Researcher: The target is RuvC from Polynucleobacter necessarius subsp. necessarius, an endonuclease that resolves Holliday junctions in DNA. Where does our 71-residue minibinder sit on it?

Target sequence: MRWIGIDPGLCTTGFGIIDVDGQKLTYVASGTIESGDPAKRLGALYAGLKEVLETYRPESAAIEEVFLNVNPRSTLMLGQARGAVIAALVSEKLPVAEYSALRVKQAIVGTGRAAKPQVQEMVKRLLRLNRAPGTDASDALGVAICAAHHAQIPNVFSTTLTPKKRSK

Starting binder: SEYEELREEVLEALRLANEEAEEEAEEEDGGSGERISVELLPQEGASEEENIERLRMALRLIRRFLRRRRQ

The predicted pose of the binder on its target:
Amino acid sequence: MRWIGIDPGLCTTGFGIIDVDGQKLTYVASGTIESGDPAKRLGALYAGLKEVLETYRPESAAIEEVFLNVNPRSTLMLGQARGAVIAALVSEKLPVAEYSALRVKQAIVGTGRAAKPQVQEMVKRLLRLNRAPGTDASDALGVAICAAHHAQIPNVFSTTLTPKKRSK
Amino acid sequence: SEYEELREEVLEALRLANEEAEEEAEEEDGGSGERISVELLPQEGASEEENIERLRMALRLIRRFLRRRRQ
Repeated sequence: MRWIGIDPGLCTTGFGIIDVDGQKLTYVASGTIESGDPAKRLGALYAGLKEVLETYRPESAAIEEVFLNVNPRSTLMLGQARGAVIAALVSEKLPVAEYSALRVKQAIVGTGRAAKPQVQEMVKRLLRLNRAPGTDASDALGVAICAAHHAQIPNVFSTTLTPKKRSK
Repeated sequence: SEYEELREEVLEALRLANEEAEEEAEEEDGGSGERISVELLPQEGASEEENIERLRMALRLIRRFLRRRRQ
């Protein structure tokens, strides 16, 4: 099963793609989408992410949750970037799972307070890479790895955007 | 080697895509200035063919970016 993990940001959004087969994680791709033009930033993010989705064709998506912080303006602006990301994912009919930064760090490093270099190093190890990914790409890969671990534990995904009807 | 040749092709395509985005961002009515970074990370224990396929897919992504921006 192919997962895409996304670390949304206004100027820089990270993406990370892995294949999951039971306990085996296989690195597929990672990188970033950037735009410095505030007027076109969300459109560029949307279009760029659609190119990533059309190229790699993941089956499920995972995104980091936004927590309200003491700066409501920056929280709102990050929410705009998340909106563009979710719109792209839903336009490709992908189920979207959300994970807190705390949960992602706990899944990757074993503590919710891991520094970015610790996350980068653990992502490198978990995916058996010759070199650590960049900071934003590592955060996105971490989200994907977190999702892969929770997909192996029943009933962790209750917030899909598309209702799932199953006969049990 | 086929890997090294393809890697150079990916890096050149990435450089071109980002140079065009930078030039457009310097124009007031230009494009979004959108940049892409695609990481070229061989996986330990992967076959050369698997790592080459990752480069082929990266090149495909970069070429999609280039095609869209040149419209």

Modeller: It lies along an exposed target strand around Ser30 to Glu34, a helix spanning Ala44 to Tyr56, and loops around Lys40 and Asn130. All structures and binding effects discussed here are computed predictions, not measurements.

Researcher: The first step is Pro42Val, in a binder loop. The proline has a backbone hydrogen bond with target Asn130. What happens?

Modeller: Predicted affinity is slightly higher, and this becomes the baseline. Valine keeps that bond, adds another through its backbone and rests against Asn130, while binder Gln43 gains contacts with target Leu25, Thr26 and Tyr27. Unlike proline, valine has a backbone NH to donate, which may help seat the loop.

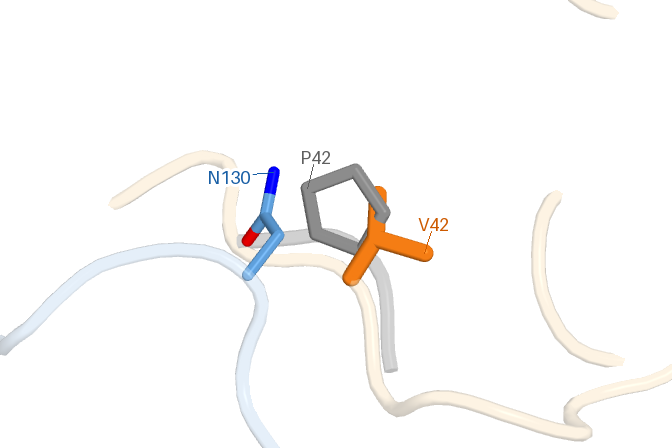
Pro42Val beside target Asn130, with the old side chain gray, the new one orange and the target blue. Here and below, any dashes link polar atoms that lie close in one sampled model; the text goes by what most predictions agree on, which may be fewer bonds.

Researcher: What about Arg35His? This strand arginine pairs its backbone with target Glu34.

Modeller: Predicted affinity is about the same, so the baseline stays. Histidine keeps the pairing, which needs only main-chain atoms.

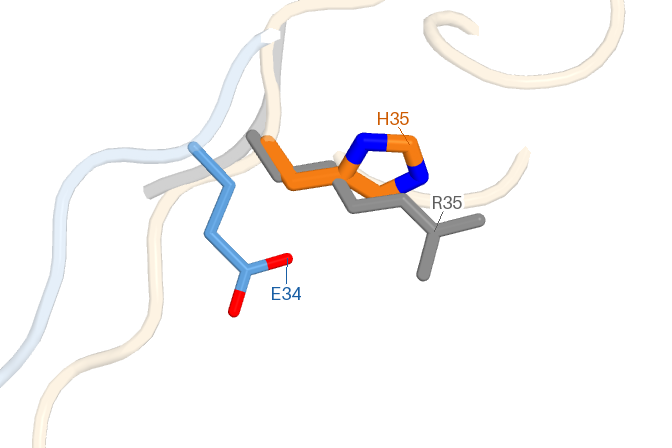
Arg35His beside target Glu34.

Researcher: Binder Glu39 pairs with target Ser30, touches Pro133 and hydrogen-bonds to Ser30 and the Gly134 backbone. How does Glu39Ser fare?

Modeller: It is level by the score and is not kept. Serine loses Pro133 and Gly134 but adds a bond to the Ser30 backbone, perhaps compensating.

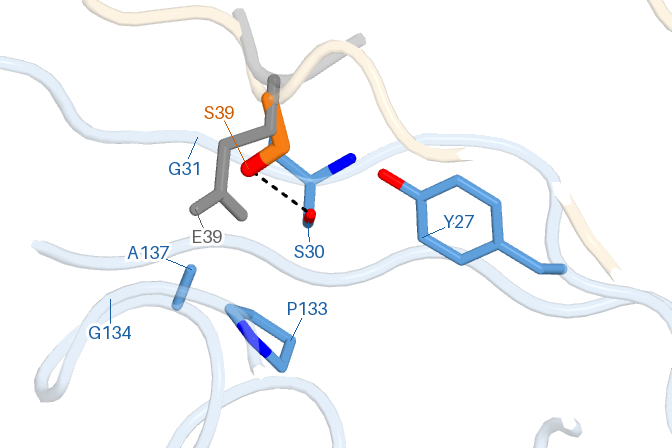
Glu39Ser with target Ser30, Pro133 and Gly134.

Researcher: And Arg54Phe, in the binder's second helix? Arginine lies against target Tyr27 and Val28 and bonds to the Tyr27 backbone.

Modeller: Expected binding hardly moves, and arginine stays. Phenylalanine loses the hydrogen bond but covers the same residues, suggesting that packing suffices here.

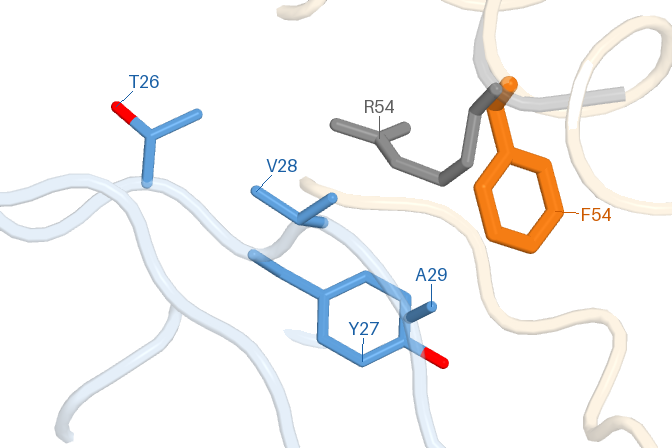
Arg54Phe with target Tyr27 and Val28.

Researcher: On that helix, Met57 leans on target Thr55 and Tyr56. What does Met57His do?

Modeller: It ties with the baseline by the score and is set aside. Histidine reaches both residues, though binder Arg60 and Leu61 lose some contact there. Gains elsewhere may balance this.

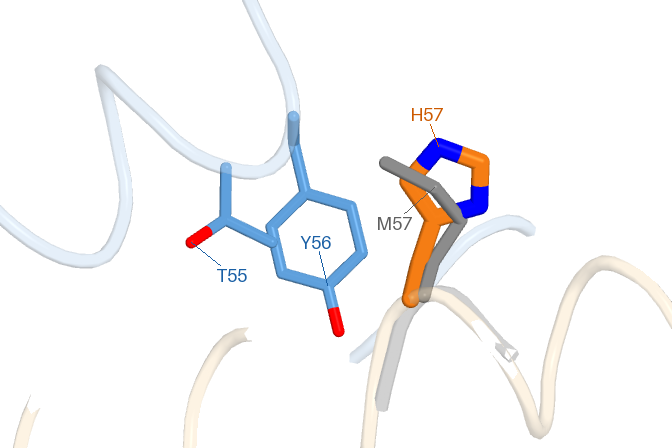
Met57His against target Thr55 and Tyr56.

Researcher: Ser32Glu changes a binder loop residue that touches target Lys40 and bonds through its backbone to target Ser35. The result?

Modeller: Predicted affinity is essentially unchanged, so serine remains. Glutamate engages target Gly36 instead, and binder Glu28 forms a salt bridge with Lys40, apparently an even trade.

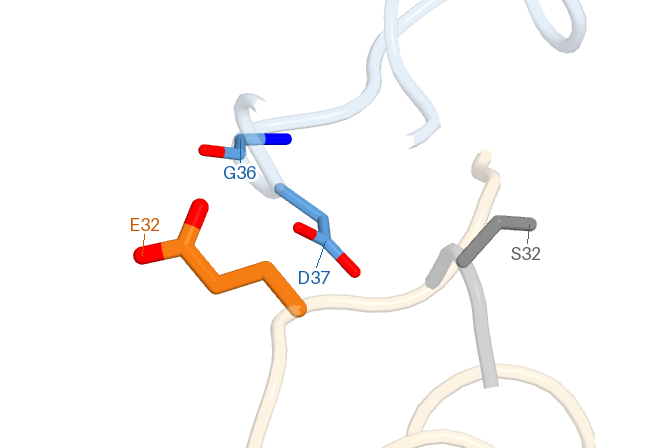
Ser32Glu near target Gly36 and Asp37, with the old binder overlaid on the new pose.

Researcher: Consider Arg35Gln/Leu41Gly/Val42Met. Arg35 pairs with target Glu34, Val42 with Asn130, and Leu41 nestles among target Tyr27, Leu129, Arg131 and Pro133.

Modeller: This is expected to be a weaker binder and is dropped. Gln35 keeps the pairing, Gly41 bonds to Asn130, and Met42 takes over leucine's pocket, while binder Gln43 loses target Leu25 and Thr26. Removing leucine may force a costly loop shift, but no substitution is isolated here.

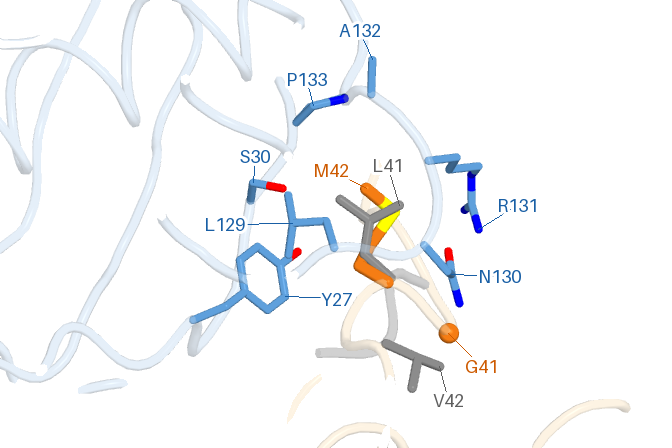
Leu41Gly/Val42Met among target Tyr27, Leu129, Asn130, Arg131 and Pro133.

Researcher: Further along that loop, Glu44 lies against target Arg128 and pairs with its backbone. What of Glu44Asp?

Modeller: Modelled affinity is similar, and the baseline holds. The shorter aspartate gives up the packing and adds a backbone bond to Arg128, so the main chain probably matters most.

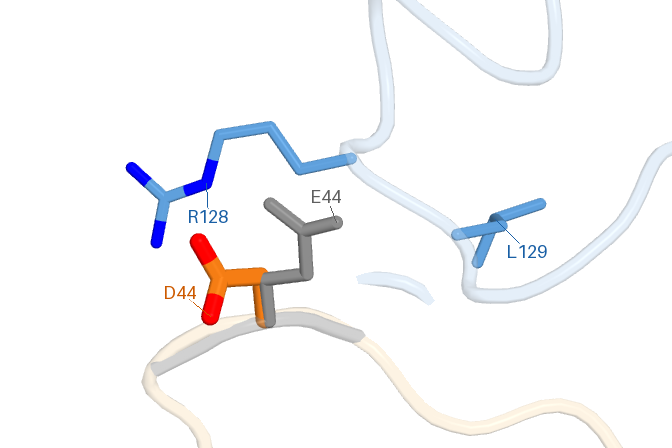
Glu44Asp beside target Arg128 and Leu129.

Researcher: The binder's own Glu34, in a loop, touches target Ala44. How does Glu34Lys compare?

Modeller: Predicted affinity is slightly lower, so glutamate stays. Lysine extends to target Ala47 and Gly48, while binder Arg68 loses Ala47 and its salt bridge with target Glu51. The two positive side chains may compete for this patch.

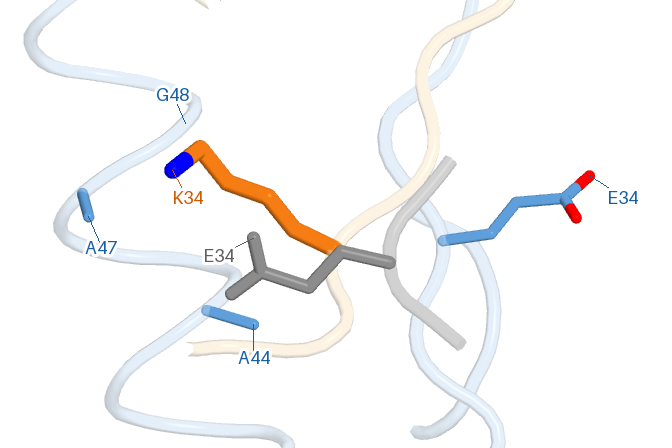
Binder Glu34Lys with target Ala44, Ala47 and Gly48.

Researcher: What about Arg35Ser, at the backbone pairing with target Glu34?

Modeller: It is equivalent by the score and is not adopted. The pairing survives with a small, neutral side chain, so arginine's charge seems dispensable.

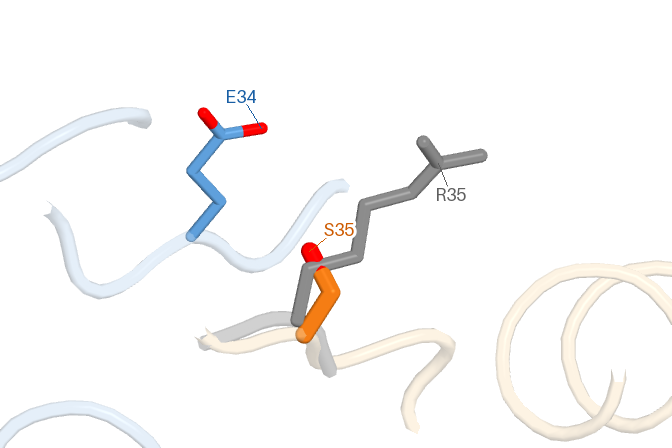
Arg35Ser beside target Glu34.

Researcher: And Glu39Gln, where glutamate meets target Ser30, Pro133 and Gly134?

Modeller: No real change in affinity is predicted, and Glu39 stays. Glutamine holds Ser30 and Pro133 without the Gly134 bond, which again looks optional.

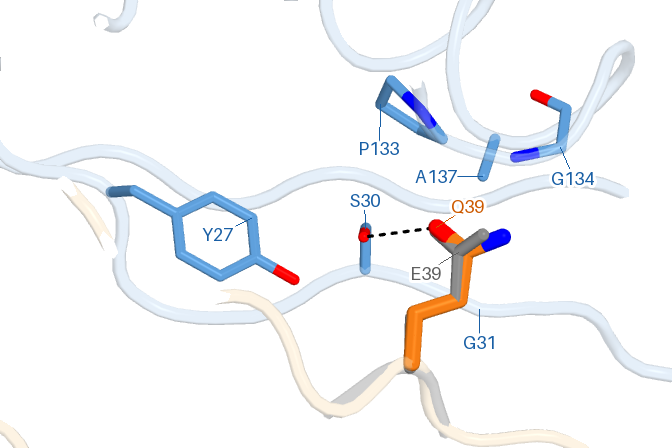
Glu39Gln with target Ser30, Pro133 and Gly134.

Researcher: Take Arg35Lys/Glu39Leu/Met57Arg. The old residues contact target Glu34, the Ser30 and Pro133 patch, and Thr55 and Tyr56, respectively.

Modeller: The combination is inferior by the score and is discarded. Lys35 and Leu39 keep their backbone pairing, but leucine cannot make glutamate's side-chain hydrogen bonds. Arg57 bonds to the Thr55 backbone yet approaches target Arg2, and binder Leu61 loses Tyr56. Charge repulsion and lost contacts could both contribute; their shares are unknown.

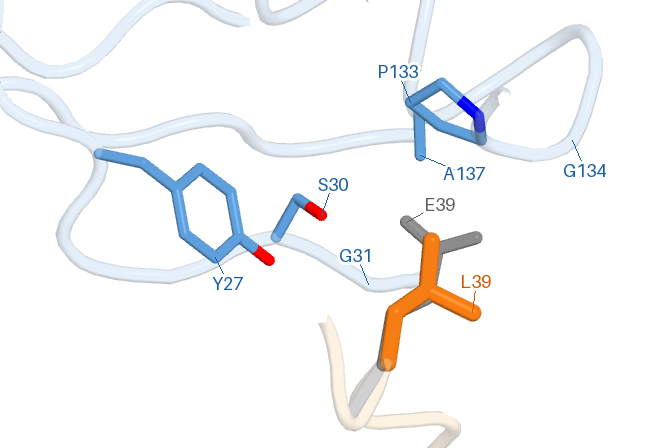
Glu39Leu with target Ser30, Pro133 and Gly134.

Researcher: What does Ser32Gly do, given serine's contacts with target Ser35 and Lys40?

Modeller: Expected affinity stays about where it is, as does the baseline. Glycine only grazes the target loop. Binder Glu28 bridges to Lys40 but also nears the negative target Asp37, so the effects may cancel.

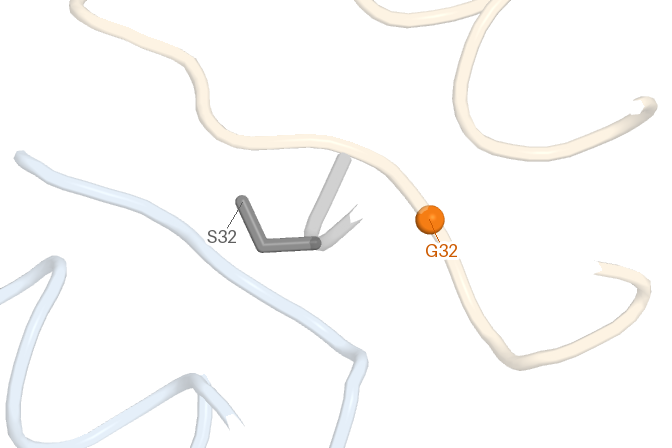
Ser32Gly with the old binder overlaid on the new pose and no target residue near enough to draw.

Researcher: How about Arg35Trp, again opposite the backbone of target Glu34?

Modeller: It is comparable by the score and is not carried forward. Tryptophan keeps the pairing and lies over target Glu34 and Ser35, but covering that polar surface seems to earn little.

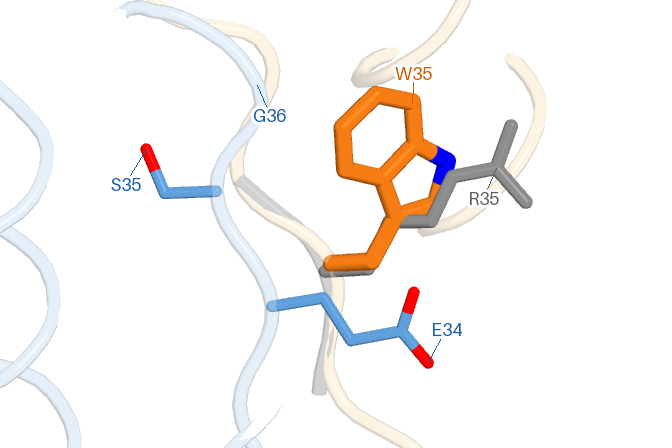
Arg35Trp with target Glu34, Ser35 and Gly36.

Researcher: Now Gly30Glu/Ser32Glu/Leu41Pro. Gly30 and Ser32 contact target Lys40, Ser32 also bonds to target Ser35, and Leu41 fills the pocket by target Tyr27.

Modeller: Predicted affinity is much the same, so none is kept. Glu30 forms a salt bridge with Lys40 but sits near target Asp37, and Glu32 meets target Gly36. Proline retains target Tyr27 and Leu129 while losing Arg131 and Pro133. Gains in one loop might mask losses in the other.

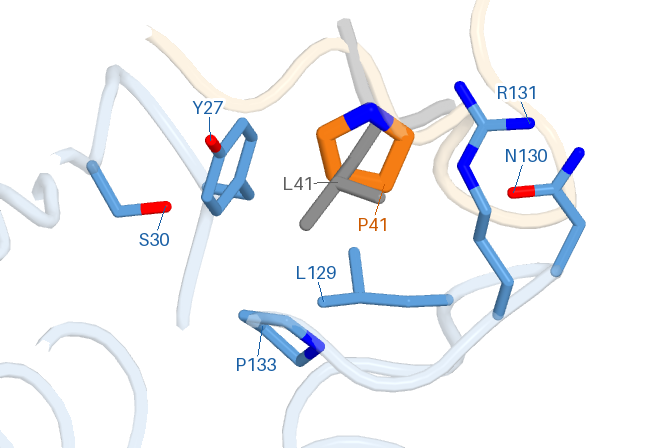
Leu41Pro among target Tyr27, Leu129, Arg131 and Pro133.

Researcher: And Gly31Asn/Val42Trp/Gln43Met? Gly31 skims target Asp37, Val42 holds Asn130, and Gln43 bonds to the backbones of target Leu25, Tyr27 and Leu127.

Modeller: It is expected to bind about equally well, leaving the baseline in place. Asn31 makes little contact, Trp42 preserves the Asn130 interactions, and Met43 rests on target Thr26 and Tyr27 without glutamine's bonds. The contacts don't clearly explain why that loss is tolerated.

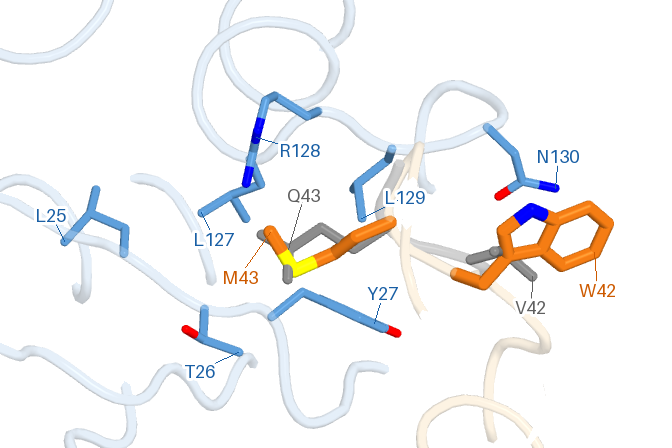
Val42Trp/Gln43Met with target Thr26, Tyr27 and Asn130.

Researcher: In the binder strand, Ser37 pairs its backbone with target Thr32. What comes of Ser37Glu?

Modeller: It is slightly superior by the score and joins Val42 in the baseline. Glutamate makes the same pairing and gains nothing evident, so the contacts leave this unexplained.

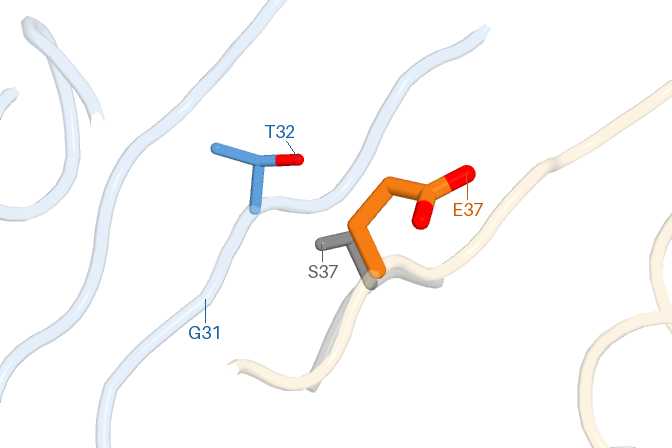
Ser37Glu beside target Gly31 and Thr32.

Researcher: What about Gly31Ser/Ser32Glu/Arg69Ile? In this baseline Gly31 brushes target Lys40, Ser32 bonds to target Ser35, and Arg69, in the second helix, has no persistent target contact.

Modeller: Predicted affinity is higher, and all three enter the baseline. Ser31 touches target Asp37 and hydrogen-bonds to Lys40, Glu32 rests on target Gly36, and Ile69 finds no steady partner. Binder Glu28 and Asp29 both form salt bridges with Lys40. Surrounding that lysine plausibly helps, although the Glu28 bridge also appears in steps without a gain. Ser32Glu alone is neutral on the earlier baseline, and no single substitution can take the credit.

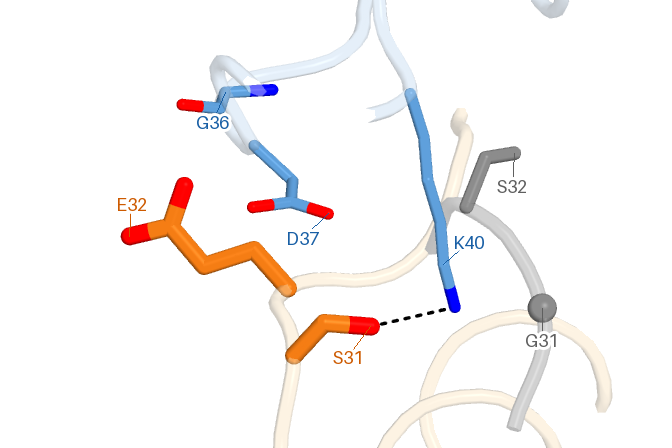
Gly31Ser/Ser32Glu near target Gly36, Asp37 and Lys40, with the old binder overlaid on the new pose.

Researcher: Val38, in the binder strand, scarcely reaches target Ser30, Gly31 and Tyr56. How does Val38Tyr do?

Modeller: Computed affinity is about equal, so valine stays. Tyrosine touches target Ala29 and hydrogen-bonds to Tyr56, but binder loops lose packing against target Gly36 and Arg128, possibly offsetting that.

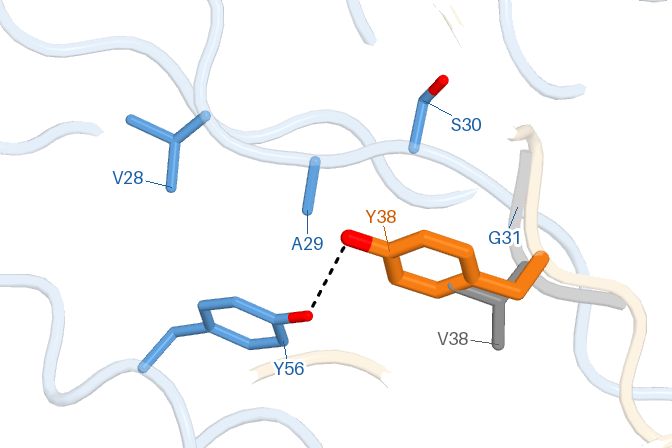
Val38Tyr with target Ala29 and Tyr56.

Researcher: Which design is best overall?

Modeller: The one carrying Gly31Ser/Ser32Glu/Ser37Glu/Pro42Val/Arg69Ile. It is expected to be a far stronger binder than the start, and its interface is predicted with confidence.

Final binder: SEYEELREEVLEALRLANEEAEEEAEEEDGSEGERIEVELLVQEGASEEENIERLRMALRLIRRFLRRIRQ

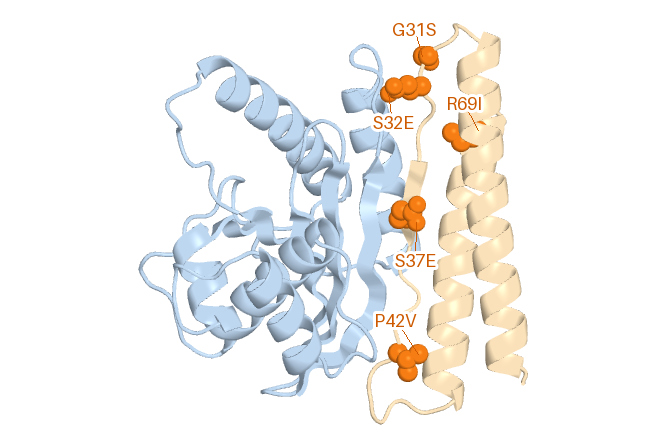
The final complex, with the target pale blue, the binder pale orange and side chains that differ from the start as orange spheres.

Researcher: So what does this target want from a binder?

Modeller: The predictions favor a framework of backbone pairing: binder positions 35, 37 and 39 along target Glu34, Thr32 and Ser30, and positions 42 and 44 against Asn130 and Arg128. Position 35 accepts very different side chains, and 39 accepts the polar ones tried. Glutamate is slightly preferred to serine at 37, and valine to proline at 42.

Around that framework, the favored design puts hydrophobic Leu41 against target Tyr27 and Leu129, and Met57 and Leu61 against target Thr55 and Tyr56. Binder Arg64 and Arg68 meet the acidic target Glu54 and Glu51, although positions 61, 64 and 68 are never varied. Acidic residues at 28 and 29, with serine at 31, surround target Lys40.

The predictions lean against lysine at binder position 34 and, less certainly, against glycine at 41, leucine at 39 or arginine at 57, which appear only in combinations. Extra bulk at 35 or 38 brings no predicted benefit, so the better prospect is to preserve the backbone pairing and hydrophobic packing while complementing the target's charges.